The target is a cold shock protein: MATGTVDFFNDTGGYGFIDTEDSDEDVFFHMEDIDGPDLEEGQEVEFEIEQADKGPRAKNLTRL

The starting binder is an antibody Fv, its heavy (H:) and light (L:) chains each numbered sequentially: VH: QVQLVQSGAEVKKPGASVKVSCKGSGYISSRDSIHWVRQAPGQRLEWIGEILPKADYIKYNQKFKGRVTLTVDISASTAYMELSSLRSEDTAVYYCARAKQSRGLQIDIWGQGTLVTVSS VL: DVVMTQSPLSLPVTPGEPASISCRSSQSLLRSNGNSYLNWYLQKPGQSPQLLIYGVSNRYSGVPDRFSGSGSGTDFTLKISRVEAEDVGVYYCMQMLYAPITFGQGTKVEIK

The predicted pose of the binder on its target:
């Protein structure tokens, strides 16, 4: 389990990025990856990192 | 300086497909996305879709769903838009544009445009 | 789809004269975080669109301070305090809160 902060959220696209020390790259998420209430920029989160073909992706995002 | 350079003008017949390329140069963040927008003669700008080069994310305007495919070749720094089953009303200038992923959502860098003419 | 309506559609001006362009959205563009998702673009003759204003009132890098944006919710305004010859072209408002992203009809600014 990794932790980080929602750095950016694109309302139009339903995606965002997480800033975390648990990855050298920005971690992508889609709102389908959120377990629970929607997230906002600045929200601290806990998640799993999946290494996808195009880069790291967050799974099972929950608010901290 | 970030620049987007598009492929040249195309003339197509109805029913054909076209694939427009959009090559980026300069710094493009792993968070930046590529949007595609078209402008028919005398008409307003019309959004086609968005693709993130470094994520499994593509969003299409439903008007074009089933006819448009957005792809990226990361190693070539090139995005592509393919539009199939062309009709005369698809005659337009097609733009790619970079969106800077920030709190204001800025579609700020535009390619020069690619004229696609569909005529019989 | 969110409908963006501009007025006027044609705006002949004399250089040095102020200009004002209105844009109305069919839905509020204000997100709960206080941000509004309304941008302004200029398309000069024969060129691709260029970003002038993002987030209602923020000038994009390199845009002269004679350009300013204001408004809230559904009503937005772009002002040019003193029009210069290089300001001619078609001005578009654009909303990007709701997919699909949509543009206004355009306002053609030209020297009379």
């Amino acid at each position: 389990m990794a932790t980080g902060t929602v750095d950016f959220f694109n309302d139009t696209g339903g995606y965002g990025f997480i800033d975390t020390e648990d990855s050298d790259e920005d971690v992508f998420f889609h709102m389908e990856d959120i377990d629970g209430p929607d997230l906002e920029e600045g929200q601290e989160v806990e998640f799993e990192i999946e290494q996808a073909d195009k880069g790291p992706r967050a799974k099972n995002l929950t608010r901290l | 300086q970030v620049q987007l350079v598009q492929s040249g003008a195309e003339v197509k017949k109805p029913g054909a497909s076209v694939k427009v390329s959009c090559k980026g140069s300069g710094y493009i963040s792993s968070r930046d996305s590529i949007h595609w927008v078209r402008q028919a003669p005398g008409q307003r700008l019309e959004w086609i879709g968005e693709i993130l080069p470094k994520a499994d994310y593509i969003k299409y305007n439903q008007k074009f769903k089933g006819r448009v495919t957005l792809t990226v070749d990361i190693s070539a720094s090139t995005a592509y838009m393919e539009l199939s089953s062309l009709r005369s009303e698809d005659t337009a200038v097609y733009y790619c544009a970079r969106a800077k992923q920030s709190r204001g959502l800025q579609i700020d860098i535009w390619g020069q445009g690619t004229l696609v003419t569909v005529s019989s | 789809d969110v409908v963006m309506t501009q007025s006027p559609l044609s705006l002949p001006v004399t250089p040095g004269e102020p200009a004002s362009i209105s844009c109305r959205s069919s839905q509020s563009l204000l997100r709960s975080n206080g941000n509004s998702y309304l941008n302004w673009y200029l398309q000069k003759p024969g060129q691709s669109p260029q970003l002038l204003i993002y987030g209602v009132s923020n000038r994009y890098s390199g845009v002269p301070d004679r350009f300013s944006g204001s408004g809230s919710g559904t009503d937005f305004t772009l002002k040019i305090s003193r029009v210069e010859a290089e300001d001619v072209g078609v001005y578009y408002c654009m909303q990007m809160l709701y997919a699909p992203i949509t543009f206004g009809q355009g306002t053609k600014v030209e020297i009379k």

All structures and outcomes here are computed predictions, and none has been tested experimentally.

With H:R31I, H:R103K and L:L97H, the binder is expected to bind about as tightly as the starting design, our first baseline. In CDR-H1, H:R31 forms salt bridges with target D7 and D26 and lies against F17 (unprefixed residues are the target's). Isoleucine gives up both bridges but still touches F17 and D26. In CDR-H3, the bridge from H:R103 to E41 fades to a glancing contact, while L:H97 retains a backbone hydrogen bond to T12. These bridges seem to contribute little net benefit. The baseline stays unchanged, as it does after any tie.

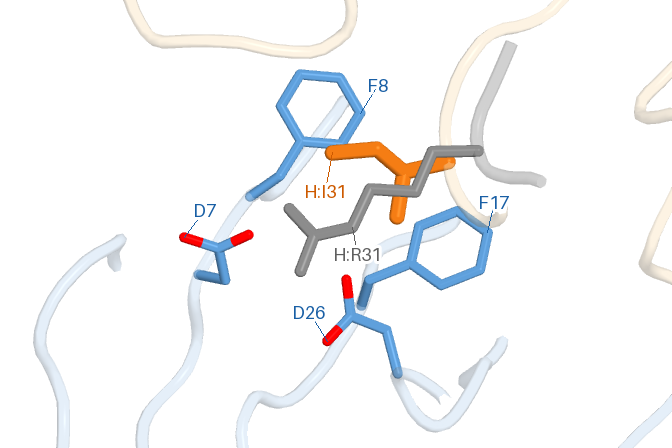
H:R31I with target D7, F8, F17 and D26, showing the old side chain in gray, the new in orange and target residues in blue. These views use one predicted model apiece and draw its polar contacts as dashes; a bond that most other predictions lack is treated as absent in the text.

The L:M96Q variant is likely to bind about as well as the baseline. In CDR-L3, both the mutated residue and L:L97 lose their backbone hydrogen bonds to T12, and H:L105 slips off F8, apparently at little cost.

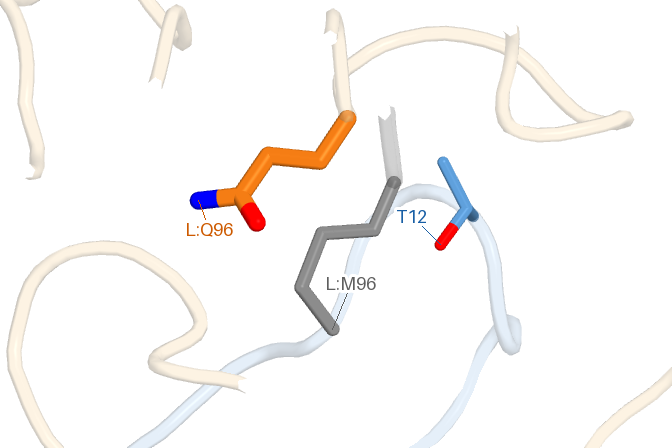
L:M96Q beside target T12.

With H:R31I alone, the modelled binder holds the target about as firmly as before. The bridges to D7 and D26 go, and isoleucine rests against F8, F17 and D26, while H:L105 leaves F8. Exposed salt bridges compete with water, so nonpolar contact with the phenylalanines may be a fair exchange.

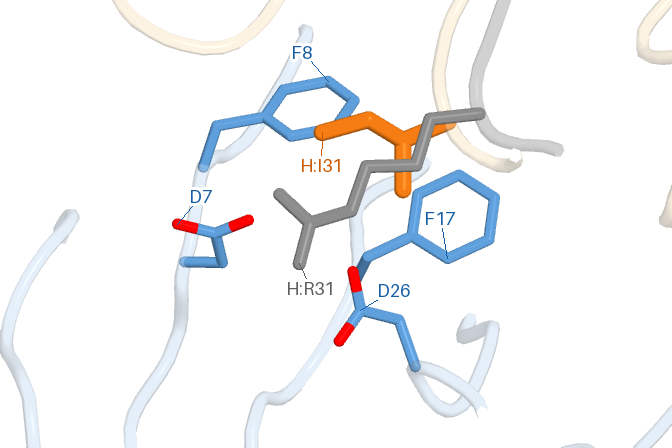
H:R31I among target D7, F8, F17 and D26.

The H:Y57R and L:R31H mutations are predicted to leave the binder far less able to bind. In the baseline, H:Y57 of CDR-H2 lies against G13, Y15 and F28 and hydrogen bonds to the G13 backbone, while L:R31 of CDR-L1 forms a salt bridge with D11. The variant cannot be placed reliably on the target. Arginine may suit that aromatic patch poorly, and the shorter, mostly neutral histidine may not sustain the bridge, but either could be responsible.

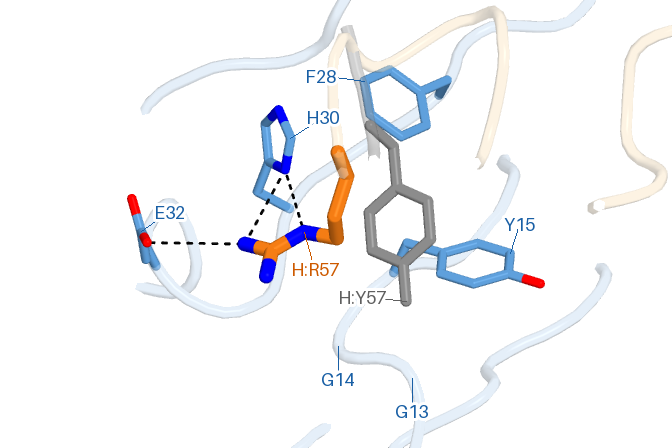
H:Y57R with target G13, G14, Y15, F28, H30 and E32.

Set against the baseline, H:R103Y is predicted to be roughly a match. The salt bridge to E41 disappears, tyrosine finds no lasting contact, and H:L105 loses touch with N10. This suggests that the interface depends little on H:R103.

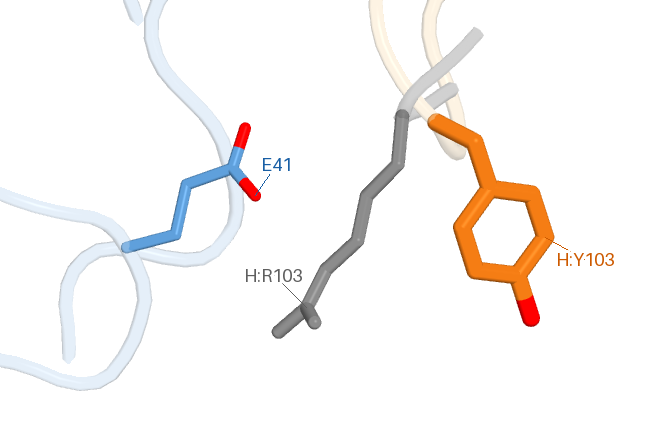
H:R103Y and target E41.

With H:R31Y and H:Y57V, the binder is expected to bind less tightly. No dependable bound structure emerges, so we can reason only from what is removed. Tyrosine cannot form salt bridges to D7 and D26, and valine lacks the ring and hydroxyl that H:Y57 presents to Y15, F28 and G13. Since H:R31I is tolerated, I suspect H:Y57V, although a bulky H:Y31 could also interfere.

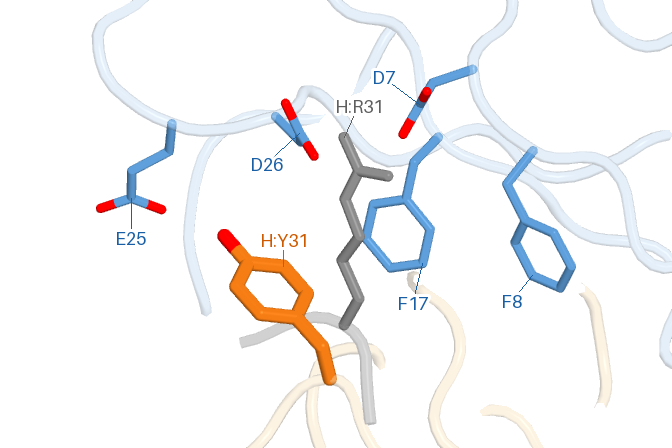
H:R31Y with target D7, F8, F17, E25 and D26.

The variant carrying H:A55W and L:N33D is predicted to bind more avidly than the baseline. Where H:A55 in CDR-H2 reaches only F28, tryptophan spans F17, F28 and K54. L:N33 has no stable contact, and the aspartate only brushes E40. Elsewhere, H:E50 and H:Y57 gain hydrogen bonds to N10 and H30 respectively, and H:K59 meets G13, while H:Q101 loses its packing against Y15 and both CDR-L3 backbone bonds to T12 go. The broad indole covering exposed aromatics is the likelier cause, though it is not tested alone. Both mutations are carried forward.

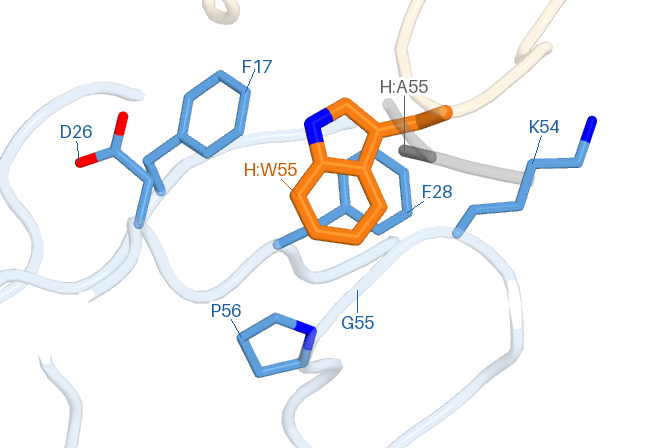
H:A55W with target F17, D26, F28, K54, G55 and P56.

With H:W55G and H:Y57L, the modelled binder holds the target less firmly than this new baseline. Glycine only skims F28, H30 and K54. Leucine still meets Y15 and H30 but loses F28 and the hydrogen bonds to G13 and H30. H:L52 also leaves F28. New contacts from H:S33 and H:K54 apparently cannot make up for uncovering that ring.

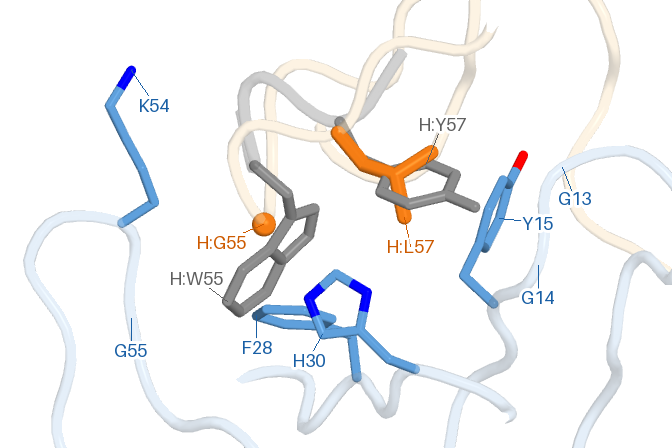
H:Y57L and H:W55G with target G13, Y15, F28, H30 and K54.

The H:Q101H and H:L105K mutations are predicted to leave the binder about as able to bind. Histidine reproduces glutamine's contact with F8 and hydrogen bond to Y15. Lysine stays against F8, as leucine does, and adds a hydrogen bond to the F9 backbone and a salt bridge to E41. The cost of desolvating and ordering it may cancel those gains.

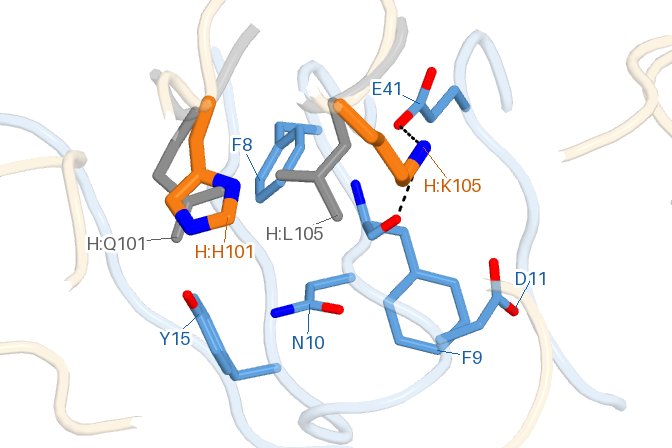
H:L105K and H:Q101H with target F8, F9, Y15 and E41.

As a set, H:R31N, L:S32T and L:I101L are computed to fall far below the baseline. The original residues make, respectively, the bridges to D7 and D26, a hydrogen bond to E40, and a contact with T12. The variant has no trustworthy binding geometry, so contacts cannot explain the drop. Asparagine offers neither arginine's charge nor isoleucine's nonpolar surface, but the altered branching in the light chain could matter too.

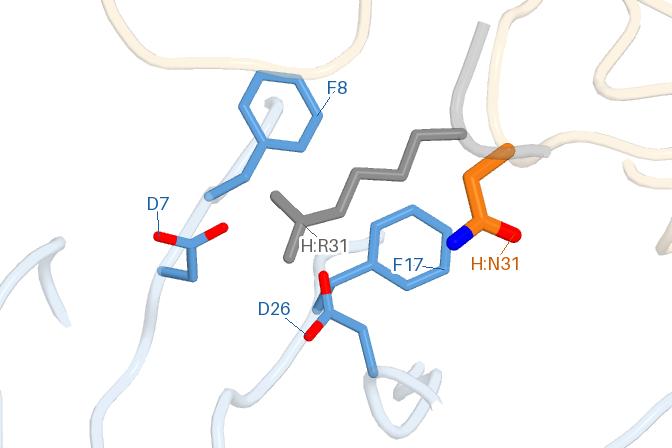
H:R31N with target D7, F8, F17 and D26.

With H:R103Y and H:L105I, the binder is expected to bind about as tightly. Arginine's packing against E41 dwindles to a slight touch with tyrosine, while isoleucine keeps F8 and adds N10. This stretch of CDR-H3 again looks permissive.

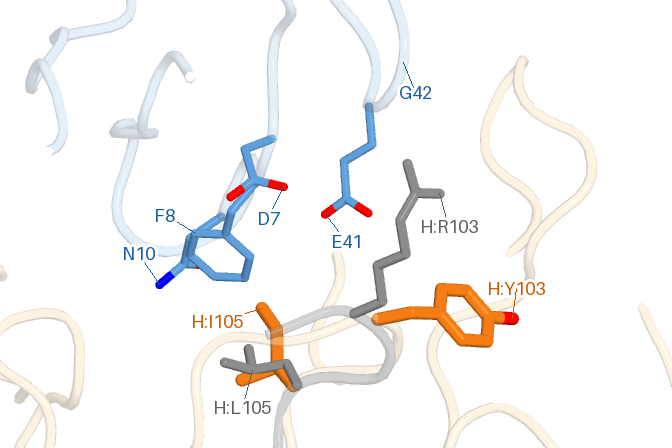
H:L105I and H:R103Y with target F8, N10 and E41.

The L:M96Q variant, made on the current baseline, is predicted to bind more avidly, and the mutation is kept. Methionine grazes T12, glutamine grazes D11 and T12, and H:K59 leaves G13, none of which explains the gain. The same mutation is neutral in the starting design, so its effect seems to depend on context.

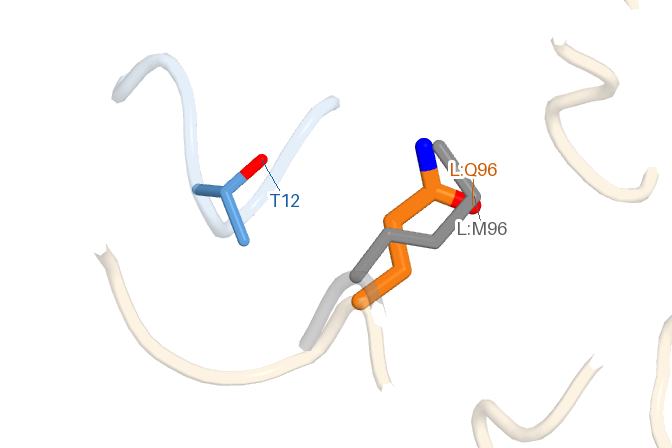
L:M96Q next to target T12.

With L:I101S, the modelled binder holds the target about as firmly. The smaller serine nearly loses isoleucine's contact with T12, while H:K59 returns to G13 and H:E50 stops packing against Y15. Bulk at this CDR-L3 position appears dispensable.

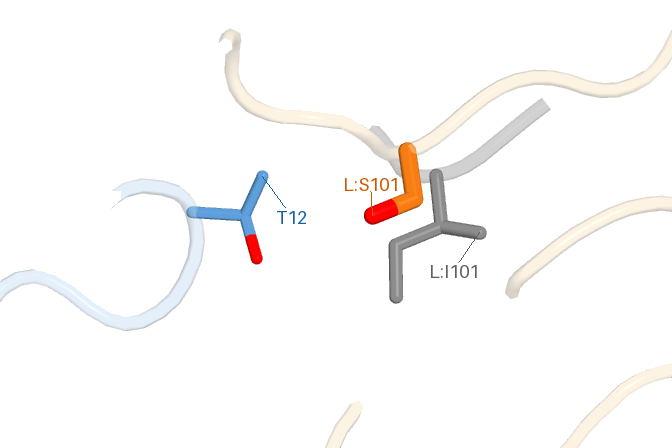
L:I101S beside target T12.

Together, H:E50L, H:Q101V and L:A99S are predicted to leave the binder better able to bind, and all three join the baseline. H:E50 hydrogen bonds to N10 and Y15, whereas leucine only brushes them and G13. H:V101 keeps F8 but drops another hydrogen bond to Y15, and L:S99 sits against T12 as alanine does. H:K54 and L:R31 gain hydrogen bonds to the backbones of target K54 and F9 respectively, though some packing by H:L52 and L:R31 is lost. Removing polar groups beside the aromatics may lower the cost of shedding water, but no single mutation can be credited.

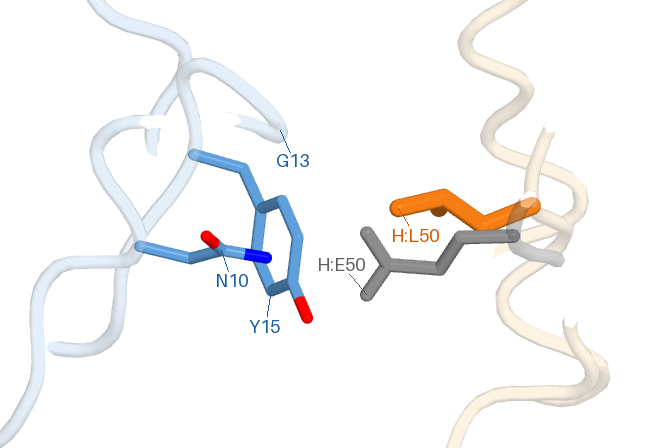
H:E50L with target N10, G13 and Y15.

The combination of H:L52V, H:W55L and H:V101L is computed to underperform the baseline by a wide margin. H:V52 keeps Y15 but no longer reaches F28. H:L55 retains F17 and F28 but loses tryptophan's reach across K54, G55 and P56, and the neighbouring H:K54 loses its bond to the target backbone. H:L101 adds F17 to its F8 contact. All three remain hydrophobic, which suggests that size and shape matter here.

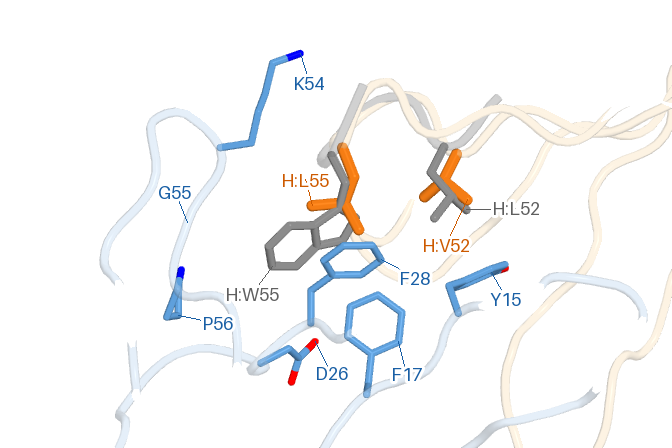
H:W55L and H:L52V with target Y15, F17, F28, K54, G55 and P56.

With H:S33V, H:W55D and H:Y57Q, the binder is expected to bind far less tightly, and no convincing complex is obtained. H:S33 hardly meets Y15 in the baseline, but the two rings cover Y15, F17, F28 and H30 between them. Replacing them with smaller polar groups, one charged, probably leaves that surface without a suitable partner.

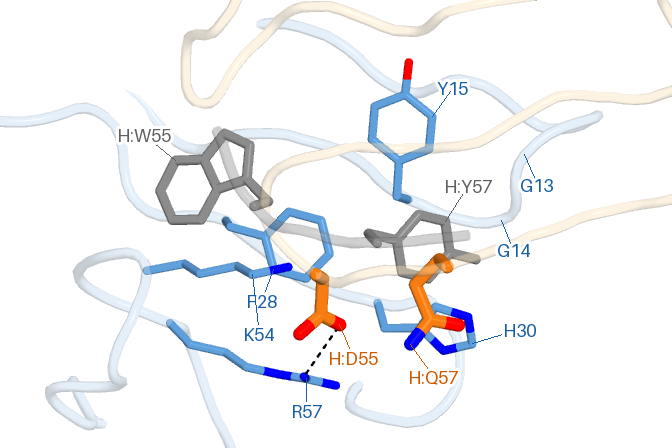
H:W55D and H:Y57Q with target G13, Y15, F28, H30 and K54.

The best design overall carries H:E50L, H:A55W, H:Q101V, L:N33D, L:M96Q and L:A99S. It is predicted to bind far better than the start, with moderate confidence in the modelled interface.

Its sequence is: VH: QVQLVQSGAEVKKPGASVKVSCKGSGYISSRDSIHWVRQAPGQRLEWIGLILPKWDYIKYNQKFKGRVTLTVDISASTAYMELSSLRSEDTAVYYCARAKVSRGLQIDIWGQGTLVTVSS VL: DVVMTQSPLSLPVTPGEPASISCRSSQSLLRSDGNSYLNWYLQKPGQSPQLLIYGVSNRYSGVPDRFSGSGSGTDFTLKISRVEAEDVGVYYCMQQLYSPITFGQGTKVEIK

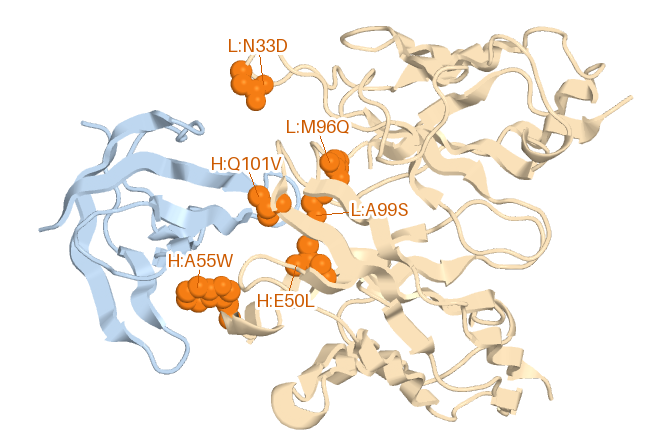
The final complex, with the target pale blue, the binder pale orange and side chains that differ from the start as orange spheres.

Above all, the predictions favor a binder that covers the aromatic face of the target's strands with large CDR-H2 side chains. H:W55 spans F17, F28 and K54 through P56, H:L52 reaches both Y15 and F28, and H:Y57 combines ring packing with hydrogen bonds to G13 and H30. Nearby, the favored design has nonpolar H:L50 and, against F8, H:V101. The light chain meets the acidic loops, with positive L:R31 pairing with D11 and E41 and the small, polar L:S32 bonding to E40. Glutamine is preferred at L:96 in the improved background, for no clear structural reason.

There appears to be latitude at H:103, H:105 and L:101, and H:31 accepts arginine or isoleucine in the starting design. Extra salt bridges or hydrogen bonds do not reliably improve predicted binding. The main thing to avoid is trading the rings at H:55 and H:57 for aliphatic, tiny or polar residues: every variant that does so fares worse, although each carries more than one mutation.